# Reshaping a minibinder against a SLOG family protein

The surface this binder covers has two parts: a helical patch rich in nonpolar side chains, and a strand edge flanked by loops that offer backbone hydrogen bonds. It belongs to a SLOG family protein from Aquabacterium, and the binder is a miniprotein of 63 residues.

Target sequence: MPCWHCQHYGGSPRRADSPLKAICLLNEAQGAVSVQAKGDSGCESWVASERAPMRLLVCGSLVFPDRHAVFHALDLVLTRRRVDMLIHGAAAGVDTLADQWAVARGIRRQPFPISPEQWARVGMAASPLRNTRMLLEGRPDGVVAFPGGPGTEDMVLQARVAGIPVWRPYA

Starting binder: MKRYTLLASAPMKINGKDALVTLAKDEDGDEVYFILYKGKLYLFEGKESDLKDIDFEELLKEV

All structures and outcomes here are computed, so each verdict reflects a predicted interface rather than an experiment. Each step makes replacements in the working design, the best binder so far, and is judged against it.

## Step 1: L6M/L36M/K38R

Q: Binder L6 rests on target R133 and L136, binder L36 on target L135, L136 and A162, and binder K38 shares a backbone hydrogen bond with target A162. How does L6M/L36M/K38R fare?

A: It outperforms the start in silico and becomes the working design. M6 and R38 keep the old contacts, while M36 trades target L136 for I164. Binder L41 gains a backbone bond to target I23, and binder Y42 meets target A22. Better strand pairing may contribute, but this step cannot credit any single replacement.

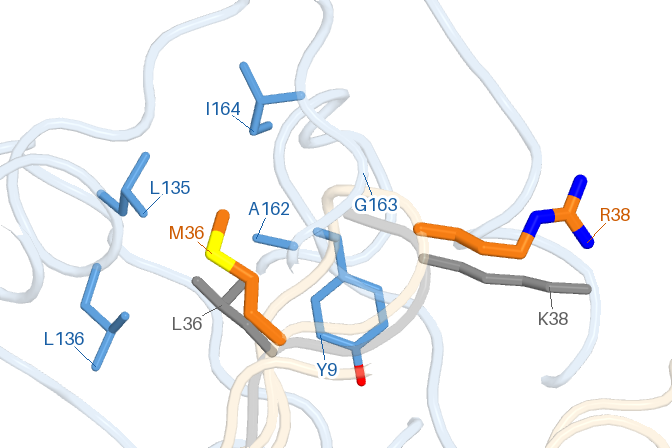
L36M and K38R near target L135, L136, A162 and I164, with old side chains gray, new ones orange and target residues blue. Dashes in these pictures mark polar contacts in a single prediction; the discussion ignores those that don't recur across predictions.

## Step 2: P11A

Q: Binder P11, in the first strand, lies against target V161. What does P11A do?

A: It underperforms heavily in silico and is dropped. Alanine still reaches V161, but distant contacts rearrange, with binder F56 leaving target L20 and binder L59 leaving target P19. Proline's rigidity may help position this version of the binder.

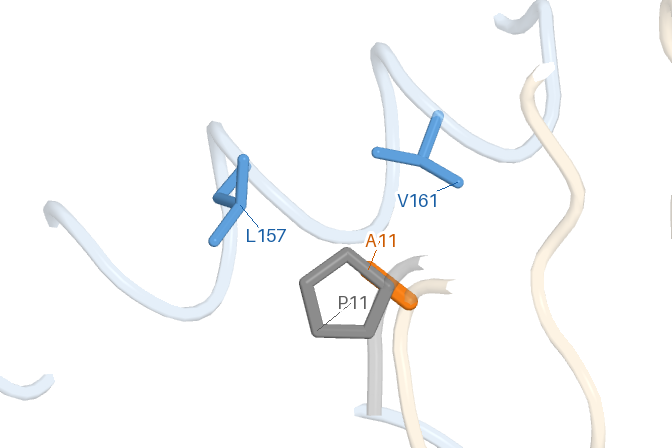
P11A beside target L157 and V161.

## Step 3: S9A

Q: Binder S9, also in the first strand, touches target T132 and hydrogen-bonds to it. What follows from S9A?

A: The variant underperforms by a wide margin in silico, so serine stays. Alanine keeps the contact but has no hydroxyl for the bond, a plausible cost in this background.

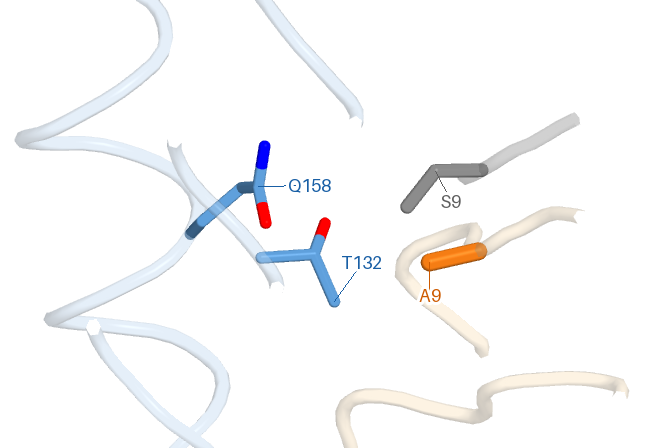
S9A beside target T132 and Q158.

## Step 4: K40T

Q: Binder K40, in the fourth strand, grazes target Y9 and G10. How does K40T compare?

A: It outperforms the working design in silico and is carried forward. T40 hydrogen-bonds to the backbone of target G10, and binder F34 and K61 pick up target V35 and S12, respectively. Threonine suits strands, and its short reach probably places a hydroxyl close to the exposed glycine backbone.

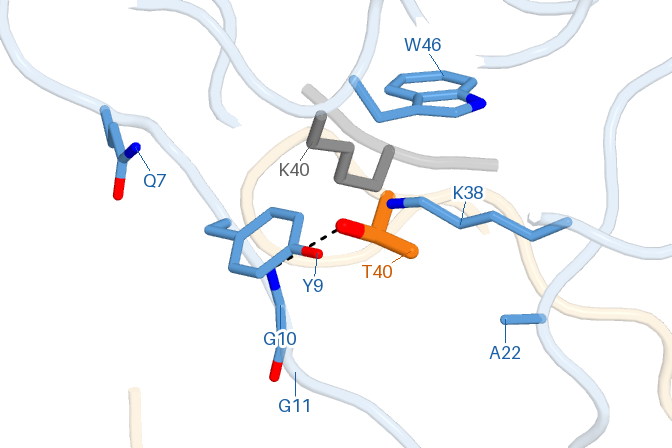
K40T near target Y9, G10 and G11.

## Step 5: L43V

Q: Further along that strand, binder L43 pairs its backbone with target K21 and leans on target I23. What happens with L43V?

A: In silico it underperforms severely and is discarded. The binder shifts, V43 holds no steady contact, and binder R38 and T40 lose their bonds to target G10. Valine is shorter and branches nearer the backbone, so it may fail to sit on I23 while the strands pair.

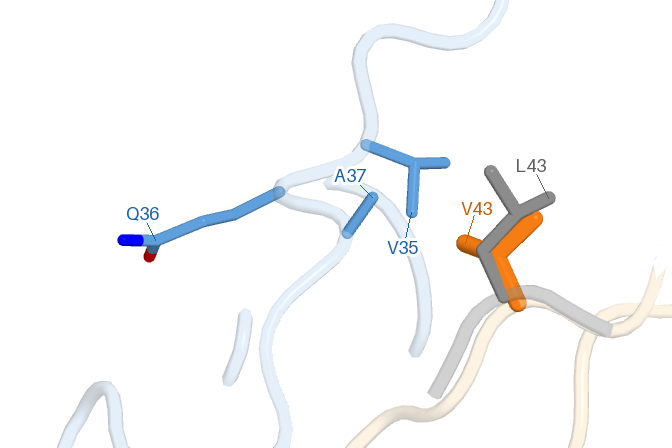
L43V near target V35, Q36 and A37, with the old binder laid onto the new pose.

## Step 6: L41M

Q: Binder L41 pairs its backbone with target I23 and nestles among target I23, L25 and L136. What is the effect of L41M?

A: It strongly underperforms in silico, and leucine remains. Methionine keeps those contacts and adds target C24, so the contacts do not explain the loss. Leucine's compact, branched shape may simply fit better.

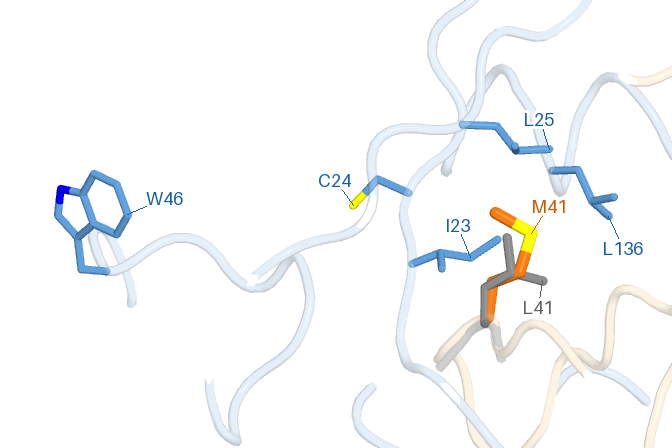
L41M among target I23, C24, L25 and L136.

## Step 7: S9A/D18I/T40K

Q: Binder S9 bonds to target T132, binder D18 in the second strand touches target V161, and binder T40 bonds to target G10. Where does S9A/D18I/T40K land?

A: Far behind: it underperforms in silico and is set aside. The binder cannot be placed reliably, so its new contacts are unknown. Removing hydrogen-bonding hydroxyls could matter, but the replacements' effects cannot be separated.

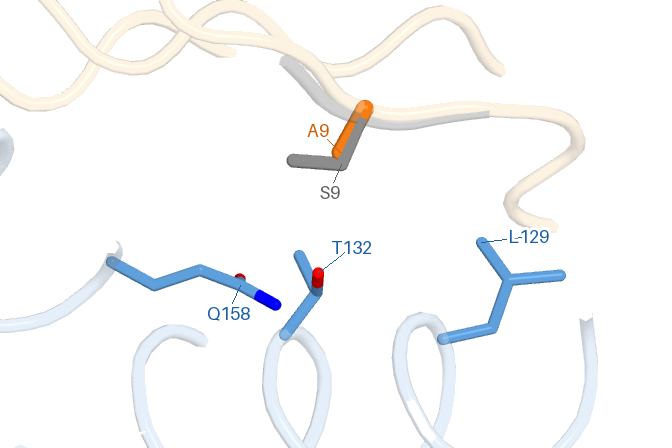
S9A near target L129, T132 and Q158.

## Step 8: L41F

Q: Binder L41 bridges target I23 and L25 on the strand and L136 on a helix. How does the aromatic replacement L41F do?

A: Phenylalanine greatly underperforms leucine in silico and is not kept. It retains the contacts and adds target H5, while binder M6 loses target R133 and binder P11 and D18 lose target V161. Together with L41M, this suggests that shape matters more here than extra reach.

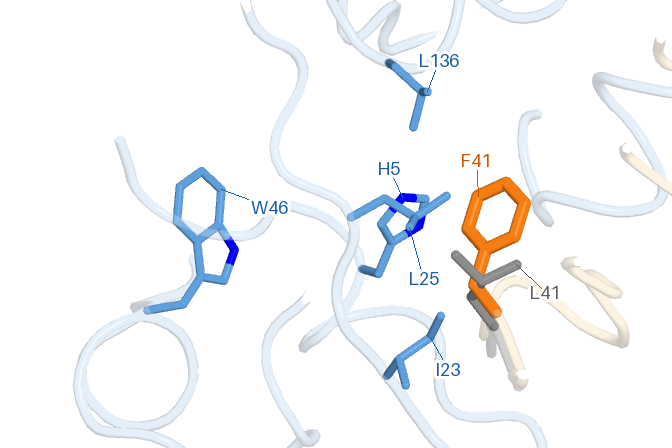
L41F among target H5, I23, L25 and L136.

## Step 9: L20F

Q: Binder L20, in the second strand, sits on Q158 and A162 of a target helix. What comes of L20F?

A: It underperforms sharply in silico, leaving the working design unchanged. The ring also reaches target T132, L135 and V161, but binder S9 loses its packing against T132 and binder D18 leaves V161. The added bulk probably crowds its neighbors.

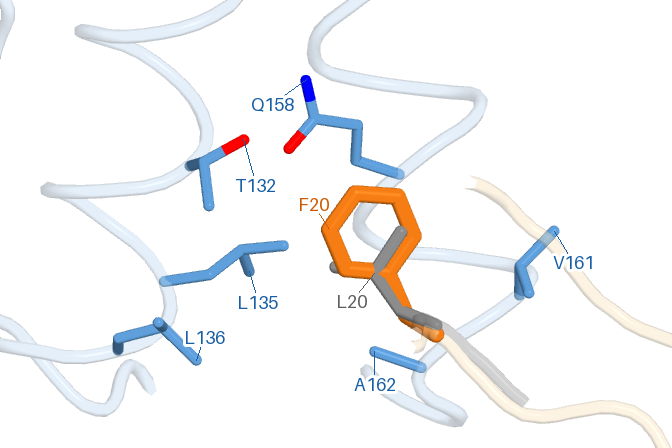
L20F near target T132, L135, Q158, V161 and A162.

## Step 10: R38K

Q: Binder R38, in a loop, now makes backbone bonds with target G10 and A162. What does the reversion R38K bring?

A: Lysine underperforms arginine in silico, so R38 stays. Both bonds survive and K38 also rests against G10, leaving no clear explanation in the contacts. The result suggests that arginine contributed in step 1.

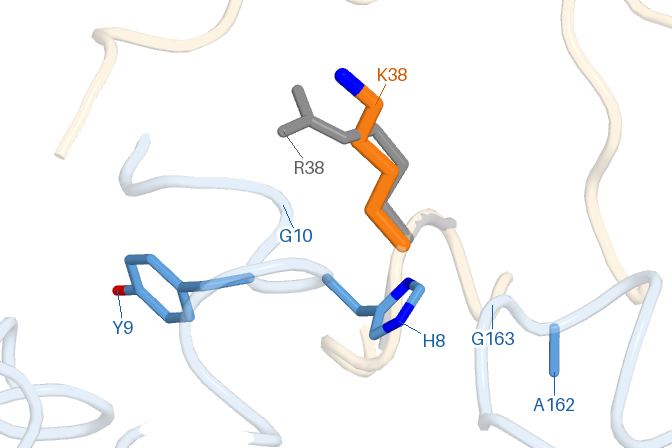
R38K near target Y9, G10 and A162.

## Step 11: S9P/Y42S/F44H

Q: Binder S9 bonds to target T132. Binder Y42 bonds to the backbone of target G10 and G11 and covers target L20, K21 and A22, while binder F44 covers target P19 and L20. How does S9P/Y42S/F44H perform?

A: The combination underperforms drastically in silico and is dropped. No dependable binding arrangement emerges. Proline may disrupt the first strand, and the smaller, more polar side chains may weaken packing along the fourth, but none is tested alone.

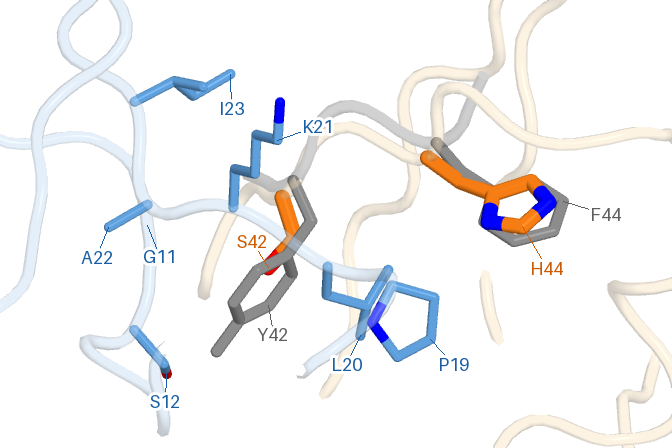
Y42S and F44H near target G11, P19, L20, K21 and A22.

## Step 12: M6L

Q: Binder M6, in the first strand, contacts target R133 and L136. What results from the reversion M6L?

A: The two designs are about level in silico, and M6 is retained. Leucine touches target V33 instead. Either nonpolar residue seems acceptable, so L6M probably did not drive step 1.

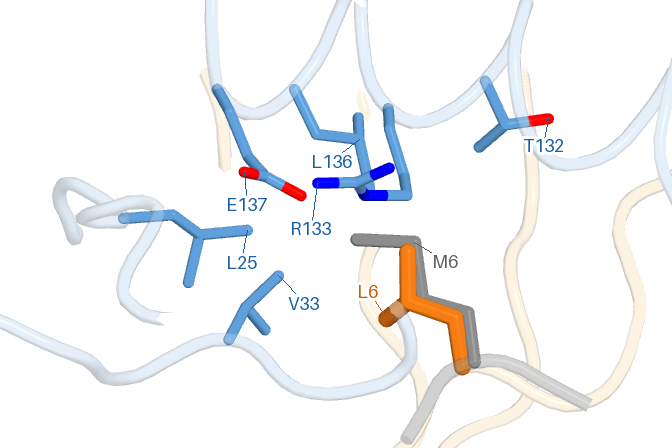
M6L near target V33, R133 and L136.

## Step 13: T40Y

Q: Binder T40 hydrogen-bonds to the backbone of target G10. What does T40Y change?

A: Tyrosine underperforms by a large margin in silico and is rejected. It only brushes target G10 and G11, the binder shifts, and binder R38 and Y42 lose bonds to that loop. Like lysine, it may be too long to bond where threonine does.

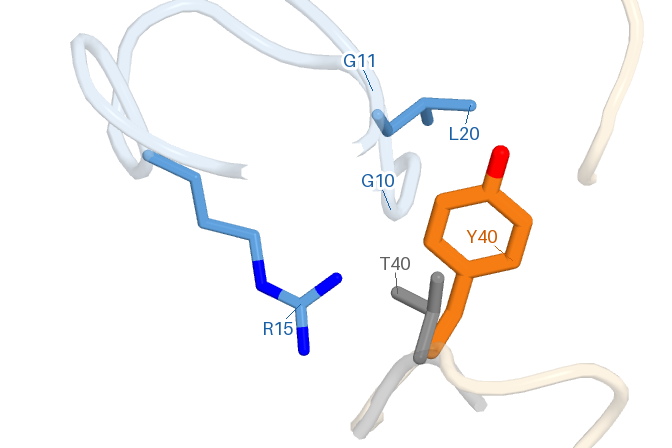
T40Y near target G10 and G11, with the old binder laid onto the new pose.

## Step 14: L60E

Q: Binder L60, in the C-terminal tail, lies against target G11 and L20, and its backbone bonds to target R14. How does L60E fare?

A: It underperforms in silico, and leucine is kept. E60 finds no lasting partner, and binder R38 and T40 lose their bonds to target G10. A charged side chain likely suits this nonpolar spot poorly.

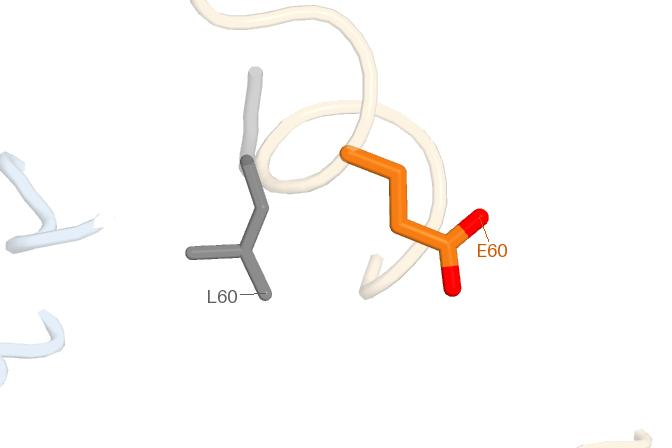
L60E, with the old binder laid onto the new pose and no target residue near enough to draw.

## Step 15: R38Y

Q: The backbone of binder R38 links target G10 and A162. What happens with R38Y?

A: In silico the replacement underperforms heavily and is discarded. Y38 merely skims target H8, G10 and A162, and binder E57, E58 and L60 lose their bonds to target R14. A rigid ring may fit this turn poorly, though lysine's result implies that flexibility and charge alone do not explain arginine's advantage.

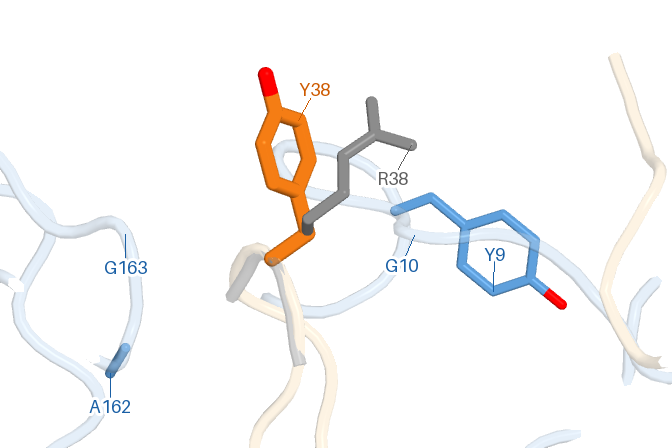
R38Y near target Y9, G10, A162 and G163.

## Step 16: E62R

Q: Binder E62, near the tail's end, makes glancing contact with target R14. What does the charge reversal E62R do?

A: It underperforms the working design in silico and is not adopted. R62 grazes target P13, binder E57 and E58 lose their bonds to R14, and binder R38 loses its bond to target G10. Repulsion from R14 may unsettle the tail.

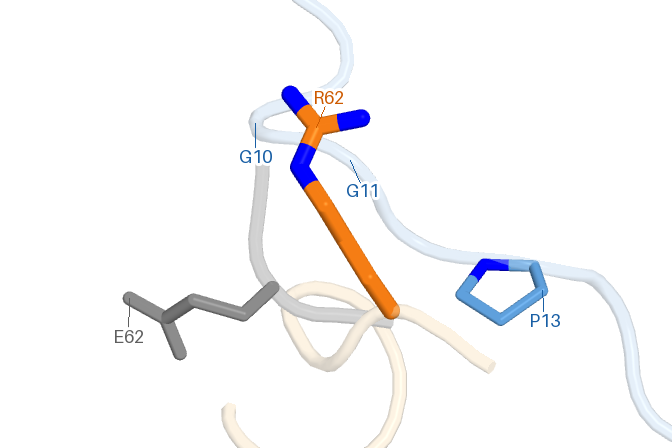
E62R near target G10, G11 and P13, with the old binder laid onto the new pose.

## Step 17: S9A/P11A/E48K

Q: Binder S9 bonds to target T132, binder P11 touches target V161, and E48 in the binder's helix has no steady partner on the target. How does S9A/P11A/E48K compare?

A: It roughly matches the working design in silico and is not carried forward. Both alanines keep their packing, but the T132 bond is gone. Each was very costly alone, before K40T, so those penalties evidently depend on context. T40, K48 or the pairing of the alanines might compensate.

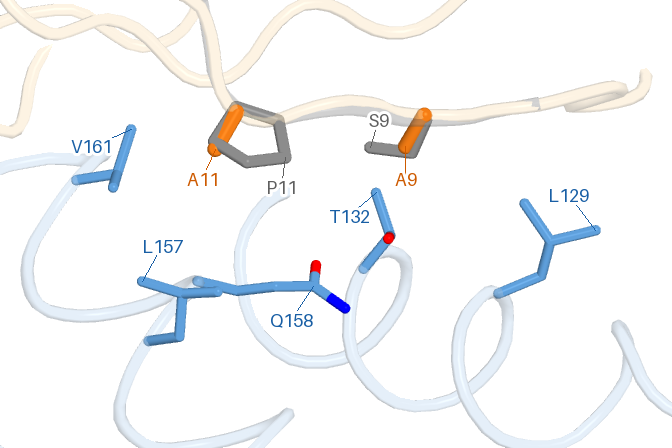
S9A and P11A near target T132, Q158 and V161.

## Step 18: E48K

Q: Binder E48 makes no sustained contact with the target. What does E48K do alone?

A: It outperforms the working design in silico and takes its place. K48 has no steady contact either, and binder K61 loses target P13, so the contacts do not explain the gain. A change in charge balance may be responsible, and could have offset the alanines in step 17.

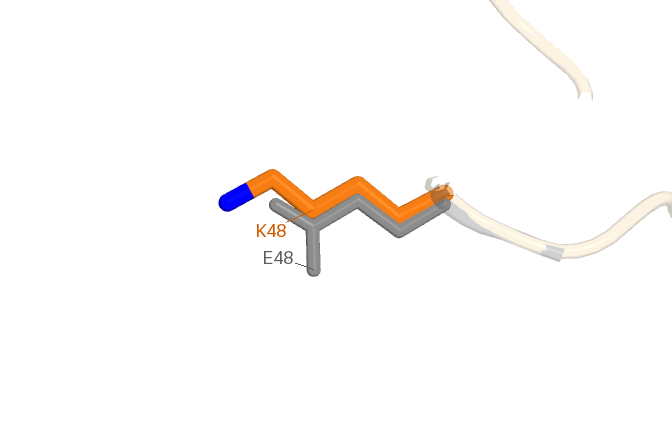
E48K, with no target residue near enough to draw.

## The resulting design

The best design carries L6M/L36M/K38R/K40T/E48K. It far outperforms the start in silico, and its interface is predicted with confidence.

Final binder: MKRYTMLASAPMKINGKDALVTLAKDEDGDEVYFIMYRGTLYLFEGKKSDLKDIDFEELLKEV

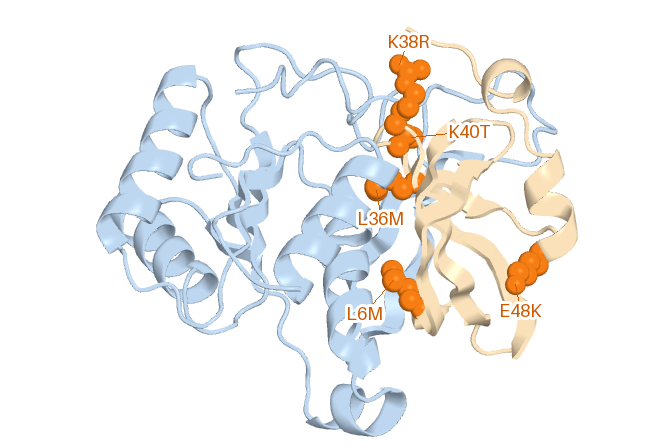
The final complex, with the target pale blue, the binder pale orange and the side chains that differ from the start as orange spheres.

## What this target wants from a binder

The predictions favor a binder strand paired with target K21 and I23, with leucines at binder positions 41 and 43 and a short hydrogen-bonding threonine at 40 facing target G10. Binder Y42 and F44 cover target L20, although they were only changed as part of a group. At binder position 38, whose backbone links target G10 and A162, arginine is preferred to lysine or tyrosine.

Over the target's helices, the favored surface is moderately sized and nonpolar: binder L20, M36, and methionine or leucine at 6. Binder S9 and P11 are the safer choices opposite target T132 and V161, though their value depends on context. The predictions also favor L60 and E62 in the binder's tail, and K48 outside the contact surface.

They disfavor extra bulk at binder positions 20, 40 and 41, shortening to valine at 43, a negative charge at 60 and a positive one at 62. In these models, a side chain that preserves the surrounding fit tends to do better than one that simply reaches more of the target.